Substitutions in a nanobody against an acyl carrier protein

The target is an acyl carrier protein from Actinomycetes.

Target sequence: MSTTETVASTIKAHILAEFLPGTPSEELDNSYDLIDNGVVDSLGLLRLISWVEQRFHVPLDEVELSPDDFRSIDAIGHFVEASTRS

Starting nanobody, numbered sequentially like the target: QVQLQESGGGLVQAGGSLRLSCAASGNTSSIRSVGWYRQAPGKERELVASIISGSLPIYADSVKGRFTISRDNAKNTVYLQMNSLKPEDTAVYYCAALVGGSLAALLEGSEDSLYWGQGTQVTVSS

Folding the sequences together gives this model.
Amino acid sequence: MSTTETVASTIKAHILAEFLPGTPSEELDNSYDLIDNGVVDSLGLLRLISWVEQRFHVPLDEVELSPDDFRSIDAIGHFVEASTRS
Amino acid sequence: QVQLQESGGGLVQAGGSLRLSCAASGNTSSIRSVGWYRQAPGKERELVASIISGSLPIYADSVKGRFTISRDNAKNTVYLQMNSLKPEDTAVYYCAALVGGSLAALLEGSEDSLYWGQGTQVTVSS
Repeated sequence: MSTTETVASTIKAHILAEFLPGTPSEELDNSYDLIDNGVVDSLGLLRLISWVEQRFHVPLDEVELSPDDFRSIDAIGHFVEASTRS
Repeated sequence: QVQLQESGGGLVQAGGSLRLSCAASGNTSSIRSVGWYRQAPGKERELVASIISGSLPIYADSVKGRFTISRDNAKNTVYLQMNSLKPEDTAVYYCAALVGGSLAALLEGSEDSLYWGQGTQVTVSS
């Protein structure tokens, strides 16, 4: 079986595995606020940023970071695509 | 190649404030992140606050809302403003810099992955 994987689907799988174990993927909207709903706490944000940098090769030293960039799956996906677009 | 010098620690009454400073020297352009850690007697060193890539502050939940990390690039200095201090905040506070390598090193607080200052004592009396 062939599965087309997008940046957003990769991020969702990671968040489900690391932050919401046992949650079916259909129960997590890509726009769900991960920070305000407590899914990603303060140190969880550092873990998530570290993973995003390594997984997608984001040049973090060359971009300005905001918590809003990591607030939802969609936000992270947009950040990754904007930061890695050549 | 990076040297860090902390200052600003001391004795303060509960509810009071202190401002810690961490001055960096040497090859400071290579620093990815600067942060504050603390170690109470008999406990492991823990991350308190960090500025990631010079722009994003991260805080431990136990200090969020009370502590503020900031940076003055002209002075190569990172500050930790500590308000509403509690006796539980009593510890030796260390400044540490990540030079190259993974941001995951900040979570581990590994002596081999970070450049460390000497530490400054903060004591909060009830």

All structures and outcomes here reflect a computer model's prediction of the interface, and none was measured in a laboratory.

Trial 1. In the starting binder, Arg32 (CDR1) forms salt bridges with target Glu53 and Asp61. In CDR2, Ile52 rests on target Leu46 and Ser55 grazes Leu65, while Glu108 (CDR3) has no steady partner. What do Arg32Lys, Ile52Leu, Ser55Glu and Glu108Thr do together?

Result: They are predicted to strengthen binding, and this design becomes the template, the best so far, on which further substitutions are made. Lys32 keeps the bridge to target Glu53 and lies against Asp61, and Leu52 reaches both Leu46 and Leu65. Glu55 and Thr108 make no lasting contact. Binder Ile58 gains target Ser42 and Leu46, and binder Leu103 gains Ile49. Fuller nonpolar packing may explain the gain, though no single substitution can be credited.

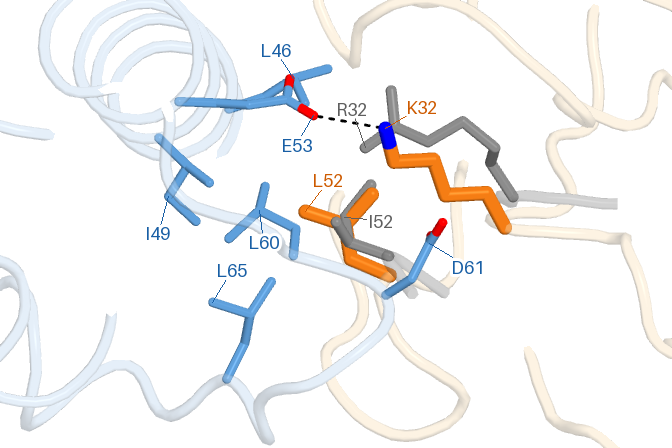
Arg32Lys and Ile52Leu near target Leu46, Glu53, Asp61 and Leu65, with old side chains gray, new ones orange and target residues blue. Each close-up shows one of several predicted models, with close polar atoms joined by dashes; some don't hold up in repeat predictions, and the text doesn't count them.

Trial 2. Binder Lys32 pairs with target Glu53. In CDR3, Gly101 brushes Glu53, Ser102 hydrogen-bonds to Gln54, and Leu103 sits against Ile49, Ser50 and Leu60. How do Lys32Pro, Gly101Arg, Ser102Asn and Leu103Ile fare?

Result: The variant comes out far behind in the prediction, with no reliable placement on the target. Proline cannot form the salt bridge, and the reshaped CDR3 may fit poorly, but these effects cannot be separated.

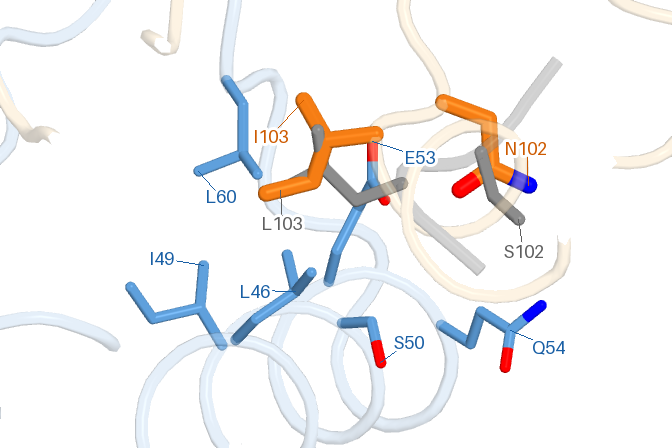
Leu103Ile and Ser102Asn beside target Ile49, Ser50, Gln54 and Leu60.

Trial 3. Binder Leu103 touches target Ile49, Ser50 and Leu60, and its backbone hydrogen-bonds to Glu53. What happens with Leu103Val alone?

Result: It is a poorer predicted binder. Valine keeps these contacts and even adds target Leu46, so the contacts do not explain the loss. Its shorter, branched side chain may fill the space less snugly.

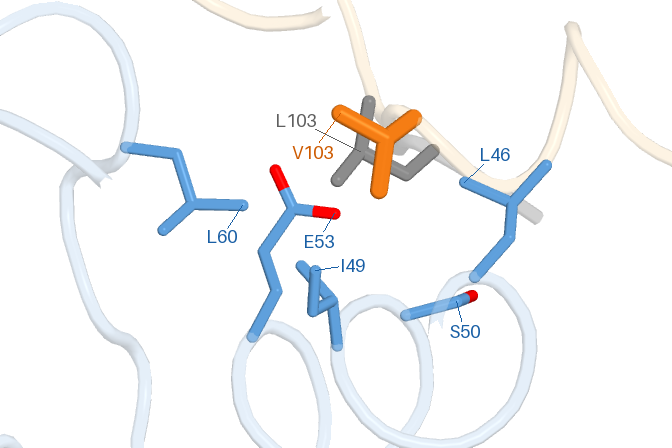
Leu103Val among target Leu46, Ile49, Ser50 and Leu60.

Trial 4. In the binder's CDR3, Gly101 only skims target Glu53, while Leu107 lies on Leu46 and Arg47. What follows from Gly101Met with Leu107Asp?

Result: The pair is predicted to destabilize the complex severely, leaving no trustworthy pose. Aspartate could in principle pair with target Arg47, but it puts a charge where leucine covered nonpolar Leu46. Losing the flexible glycine may also matter.

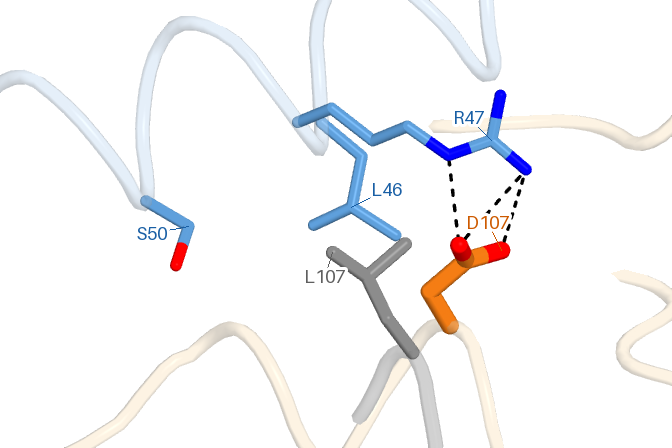
Leu107Asp near target Leu46, Arg47 and Ser50.

Trial 5. Binder Leu52 nestles against target Leu46 and Leu65. What is the effect of Leu52Val?

Result: It is predicted to weaken binding. Val52 hardly reaches either leucine, and binder Glu55 now lies near the like-charged target Glu64. Valine is probably too short to cover this nonpolar patch.

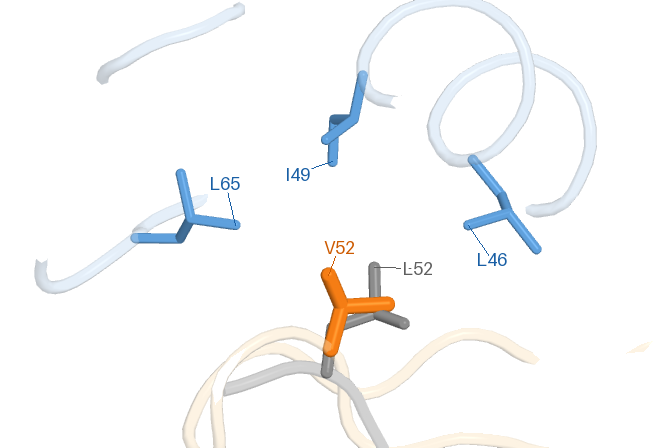
Leu52Val with target Leu46, Ile49 and Leu65.

Trial 6. Binder Lys32 bridges to target Glu53, and Leu52 meets Leu46 and Leu65. Further along CDR2, Ile58 covers target Ser42, Leu43, Leu45 and Leu46, and Tyr59 makes a backbone hydrogen bond to Ser42. How do Lys32Arg, Leu52Tyr, Ile58His and Tyr59Gln compare with the template?

Result: The modelled interface deteriorates sharply, and no dependable pose emerges. Arg32 formed salt bridges in the starting design, so suspicion falls more on CDR2, where bulky, partly polar rings replace aliphatic side chains facing the target's leucines.

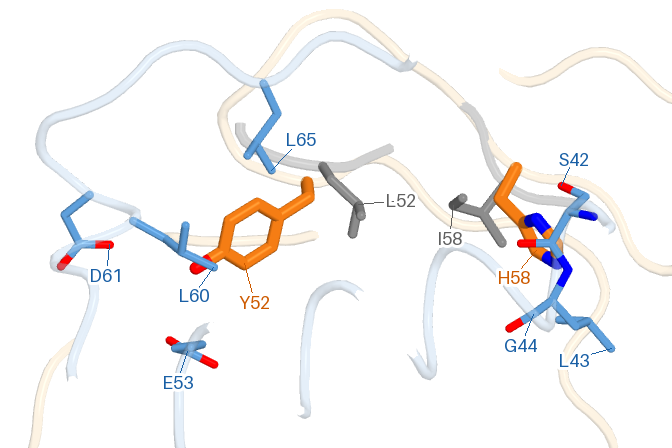
Ile58His and Leu52Tyr near target Ser42, Leu43, Leu60 and Leu65.

Trial 7. In CDR3, binder Ser102 hydrogen-bonds to target Gln54, and Leu106 leans on Leu46. What do Ser102Lys and Leu106Tyr bring?

Result: This is a much poorer predicted binder, which the model cannot place with confidence. Tyrosine may be too bulky beside target Leu46, although the lysine could also be responsible.

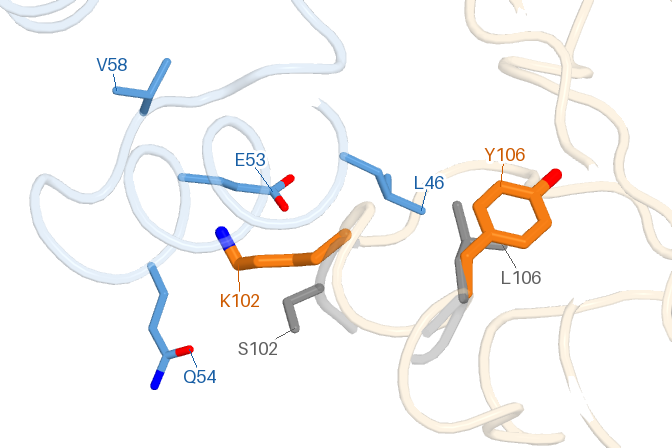
Ser102Lys and Leu106Tyr with target Leu46, Glu53 and Gln54.

Trial 8. Binder Gly54, in CDR2, has no steady contact with the target. What does Gly54Glu do?

Result: It comes out ahead in the prediction and joins the template. Glu54 has no steady partner either, but neighboring binder Ser53 gains a hydrogen bond to the backbone of target Leu65, while binder Leu52 loses touch with that residue. The benefit seems indirect, perhaps because replacing glycine favors a slightly different loop shape.

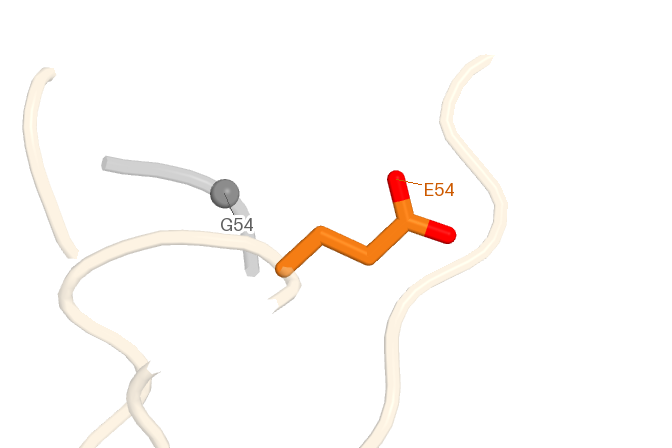
Gly54Glu, with no target residue near enough to be drawn.

Trial 9. Binder Ser102 hydrogen-bonds to target Gln54, and Gly109, also in CDR3, has no lasting partner. How does the design respond to Ser102Gln and Gly109Gln?

Result: The modelled interface improves, and both are carried into the template. Gln102 trades the hydrogen bond for packing against target Glu53 and Gln54, while Gln109 stays out of steady contact. Binder Leu56 gains target Ser66, and binder Ala104 loses a backbone hydrogen bond to Ser50. The longer polar side chain may cover this polar stretch of helix better, though Gln109 could contribute by shaping the loop.

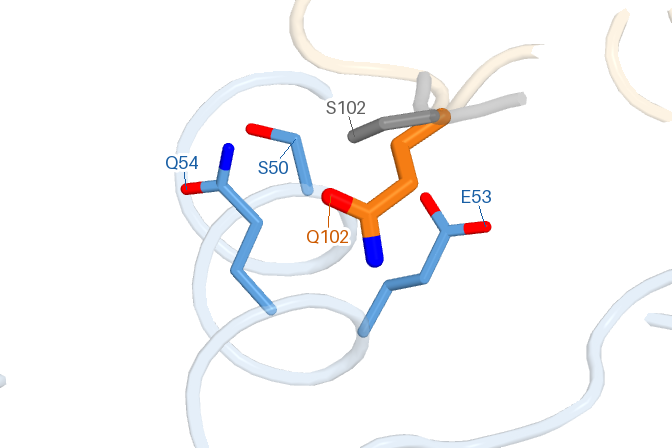
Ser102Gln beside target Ser50, Glu53 and Gln54.

Trial 10. Binder Leu103 still rests on target Ile49, Ser50 and Leu60, with its backbone bonded to Glu53. What about Leu103Gln?

Result: This single substitution is predicted to weaken binding greatly, and no convincing pose remains. Glutamine is close to leucine in size, but its amide would probably shed water without finding partners among nonpolar neighbors. Taken with the valine result, this suggests the site needs both nonpolar character and leucine's reach.

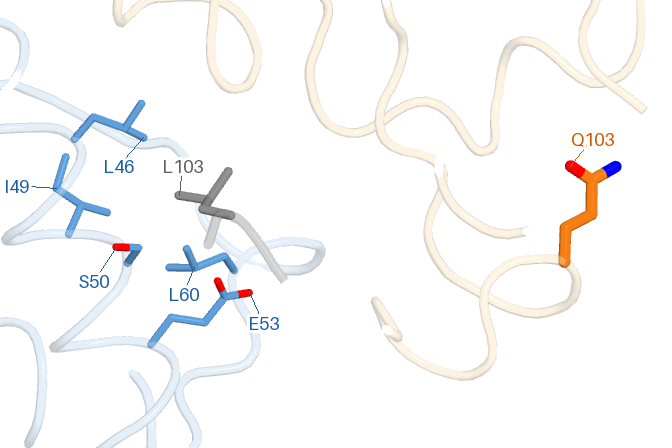
Leu103Gln among target Leu46, Ile49, Ser50 and Leu60.

Trial 11. Binder Lys32 now bridges to target Glu53 and Asp61, Tyr59 bonds through its backbone to Ser42, Ala104 grazes Ser50 and Gln54, and Leu107 lies on Leu46 and Arg47. Where do Lys32Ala, Tyr59Arg, Ala104Lys and Leu107Thr leave the design?

Result: It falls far behind in the prediction, without a credible pose. Alanine cannot pair with the target's acids, and threonine offers Leu46 less nonpolar surface. Either loss is a plausible cause, as are the added charges.

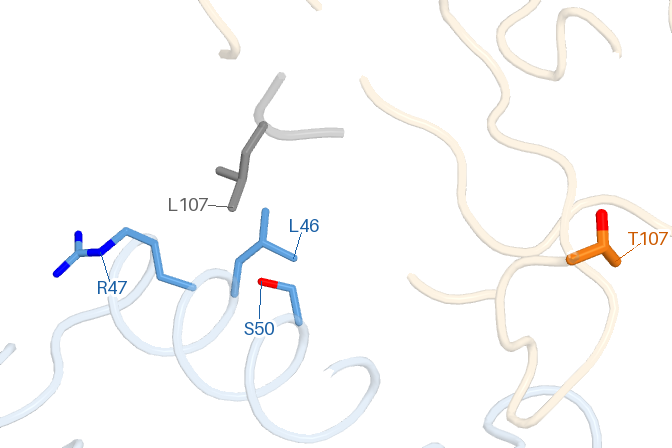
Leu107Thr near target Leu46, Arg47 and Ser50.

Trial 12. Binder Gly101 has no steady partner in this template, and Leu107 contacts target Leu46 and Arg47. What do Gly101Arg and Leu107Met do?

Result: They are predicted to destabilize the complex greatly, and the binder's position becomes uncertain. Methionine is usually a mild replacement for leucine, which hints that CDR3 needs glycine's small size or backbone freedom at 101. Neither substitution is tested alone, however.

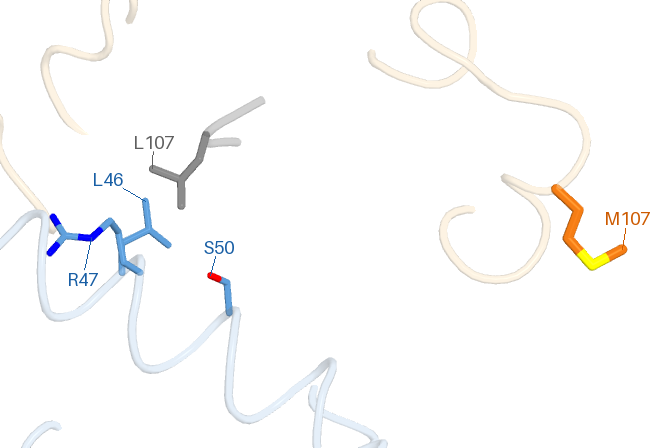
Leu107Met near target Leu46, Arg47 and Ser50.

Trial 13. Binder Ile58 spans target Ser42, Leu43, Leu45 and Leu46, and Leu106 also touches Leu46. How do Ile58Thr and Leu106Phe turn out?

Result: The modelled interface deteriorates badly. Thr58 retains target Ser42 and Leu46 but loses Leu43 and Leu45, and Phe106 makes only glancing contact with Leu46. Both changes appear to loosen packing on the leucine patch, and a larger side chain evidently need not pack better.

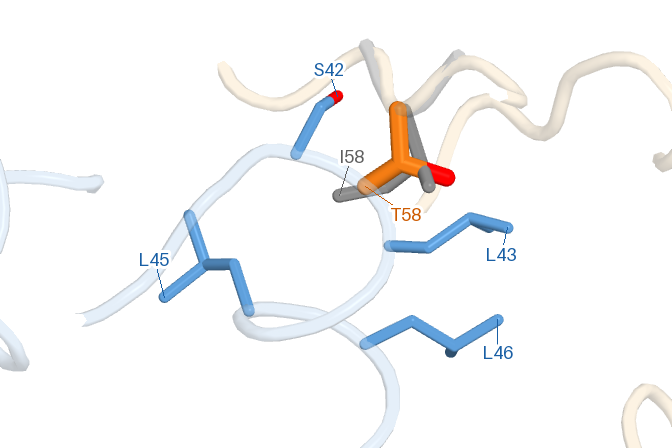
Ile58Thr with target Ser42, Leu43, Leu45 and Leu46.

Trial 14. Binder Leu56, in CDR2, sits among target Leu45, Ile49, Leu65, Ser66 and Pro67, while Gly101 has no lasting contact. What comes of Leu56Asn with Gly101Asp?

Result: The variant is a far poorer predicted binder and finds no reliable pose. Asparagine brings a polar group into a largely nonpolar hollow, and aspartate may disturb CDR3 or repel target Glu53. Their shares of the loss are unknown.

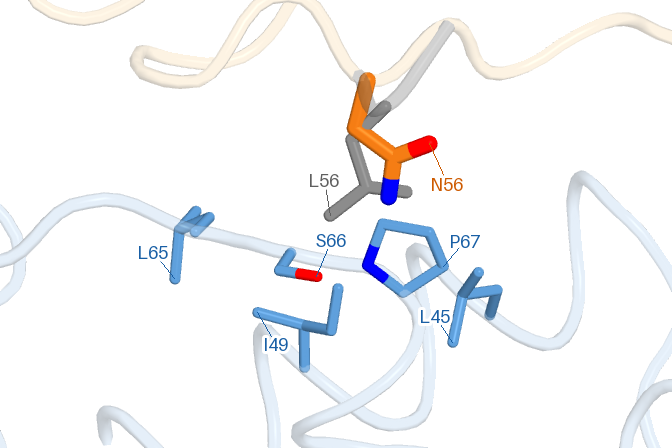
Leu56Asn among target Leu45, Ile49, Leu65, Ser66 and Pro67.

Trial 15. Binder Leu52 and Leu107 both touch target Leu46, and Leu107 also meets Arg47. What is the effect of Leu52Phe and Leu107Gln?

Result: Predicted binding weakens sharply, with no well-defined pose. Phenylalanine may crowd the space at 52, as tyrosine may have done earlier, while glutamine makes the cover over target Leu46 more polar. Either could account for it.

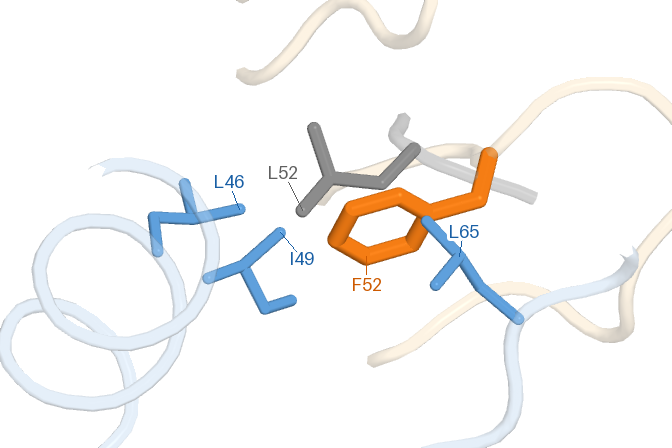
Leu52Phe with target Leu46, Ile49 and Leu65.

Trial 16. Binder Lys32 pairs with target Glu53 and Asp61, Pro57 in CDR2 brushes Ser42, Ile58 covers Ser42, Leu43, Leu45 and Leu46, and Gln102 lies along Glu53 and Gln54. How do Lys32Arg, Pro57Thr, Ile58Val and Gln102Ser fare?

Result: The design comes out behind in the prediction. Arg32 bridges only to target Glu53, Thr57 still brushes Ser42, Val58 loses Leu45, and Ser102 regains the hydrogen bond to Gln54. Binder Leu47 picks up target Leu43, but binder Leu56 loses Leu45 and Ser66, and Leu103 loses Ile49. Several modest losses probably add up.

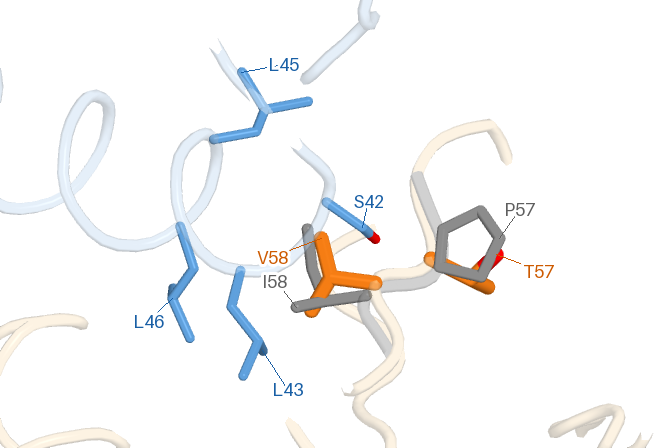
Ile58Val and Pro57Thr near target Ser42, Leu43, Leu45 and Leu46.

Trial 17. Binder Lys32 bridges to target Glu53 and Asp61, and Ser53 in CDR2 touches Leu65 and hydrogen-bonds to its backbone. Binder Glu55 skims target Ser66 and Pro67, and Ala104 skims Ser50 and Gln54. What do Lys32Asn, Ser53Val, Glu55Asn and Ala104His do?

Result: They are predicted to destabilize the complex markedly. His104 hydrogen-bonds to target Ser50 and Gln54, with a backbone bond to Glu53. Yet Asn32 forms no salt bridge, Val53 touches Leu65 without the hydrogen bond, and Asn55 has no steady partner. Binder Leu56 loses target Leu45 and Ser66, and Leu103 trades packing on Ile49 for Glu53. The new hydrogen bonds apparently cannot repay the lost charge pairing and packing.

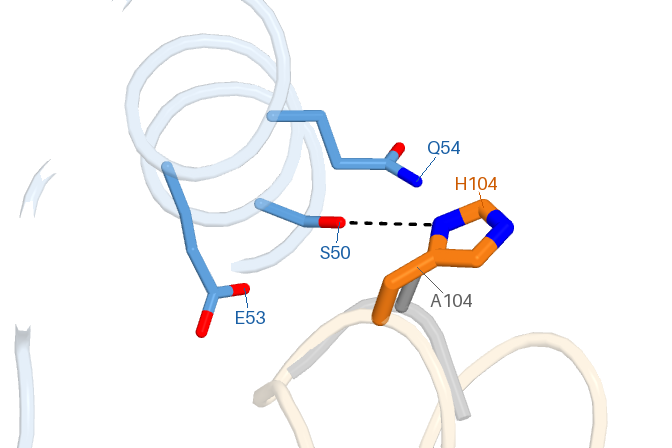
Ala104His beside target Ser50, Glu53 and Gln54.

The best design is the template from trial 9, carrying Arg32Lys, Ile52Leu, Gly54Glu, Ser55Glu, Ser102Gln, Glu108Thr and Gly109Gln. It is a far better predicted binder than the starting design, and its interface is modelled with confidence.

Final sequence: QVQLQESGGGLVQAGGSLRLSCAASGNTSSIKSVGWYRQAPGKERELVASILSEELPIYADSVKGRFTISRDNAKNTVYLQMNSLKPEDTAVYYCAALVGGQLAALLTQSEDSLYWGQGTQVTVSS

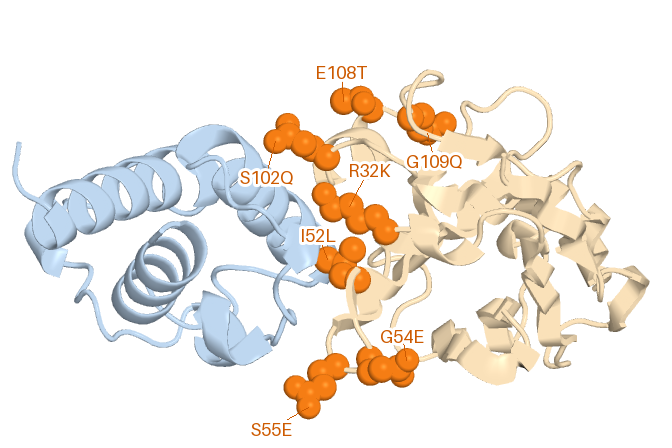
The whole final complex, with the target pale blue, the binder pale orange and side chains that differ from the start as orange spheres.

The predictions favor a binder that covers the target's nonpolar patch around Leu45, Leu46, Ile49, Leu60 and Leu65 with well-fitted aliphatic side chains: leucine at binder positions 52, 56, 103, 106 and 107, and isoleucine at 58. The evidence is most direct at 52 and 103, where single substitutions lose ground. At the rim, the predictions favor a positive charge at binder position 32 facing target Glu53 and Asp61, Ser53 bonded to the backbone of target Leu65, and Gln102 along target Glu53 and Gln54. Glutamate at binder position 54 seems to help indirectly.

The changes to avoid, by these predictions, are shortening the aliphatic side chains, making them polar, placing aromatic rings at 52 or 106, and removing the charge at 32. Binder Gly101 is also best kept, since every variant replacing it falls far behind, although always alongside other substitutions.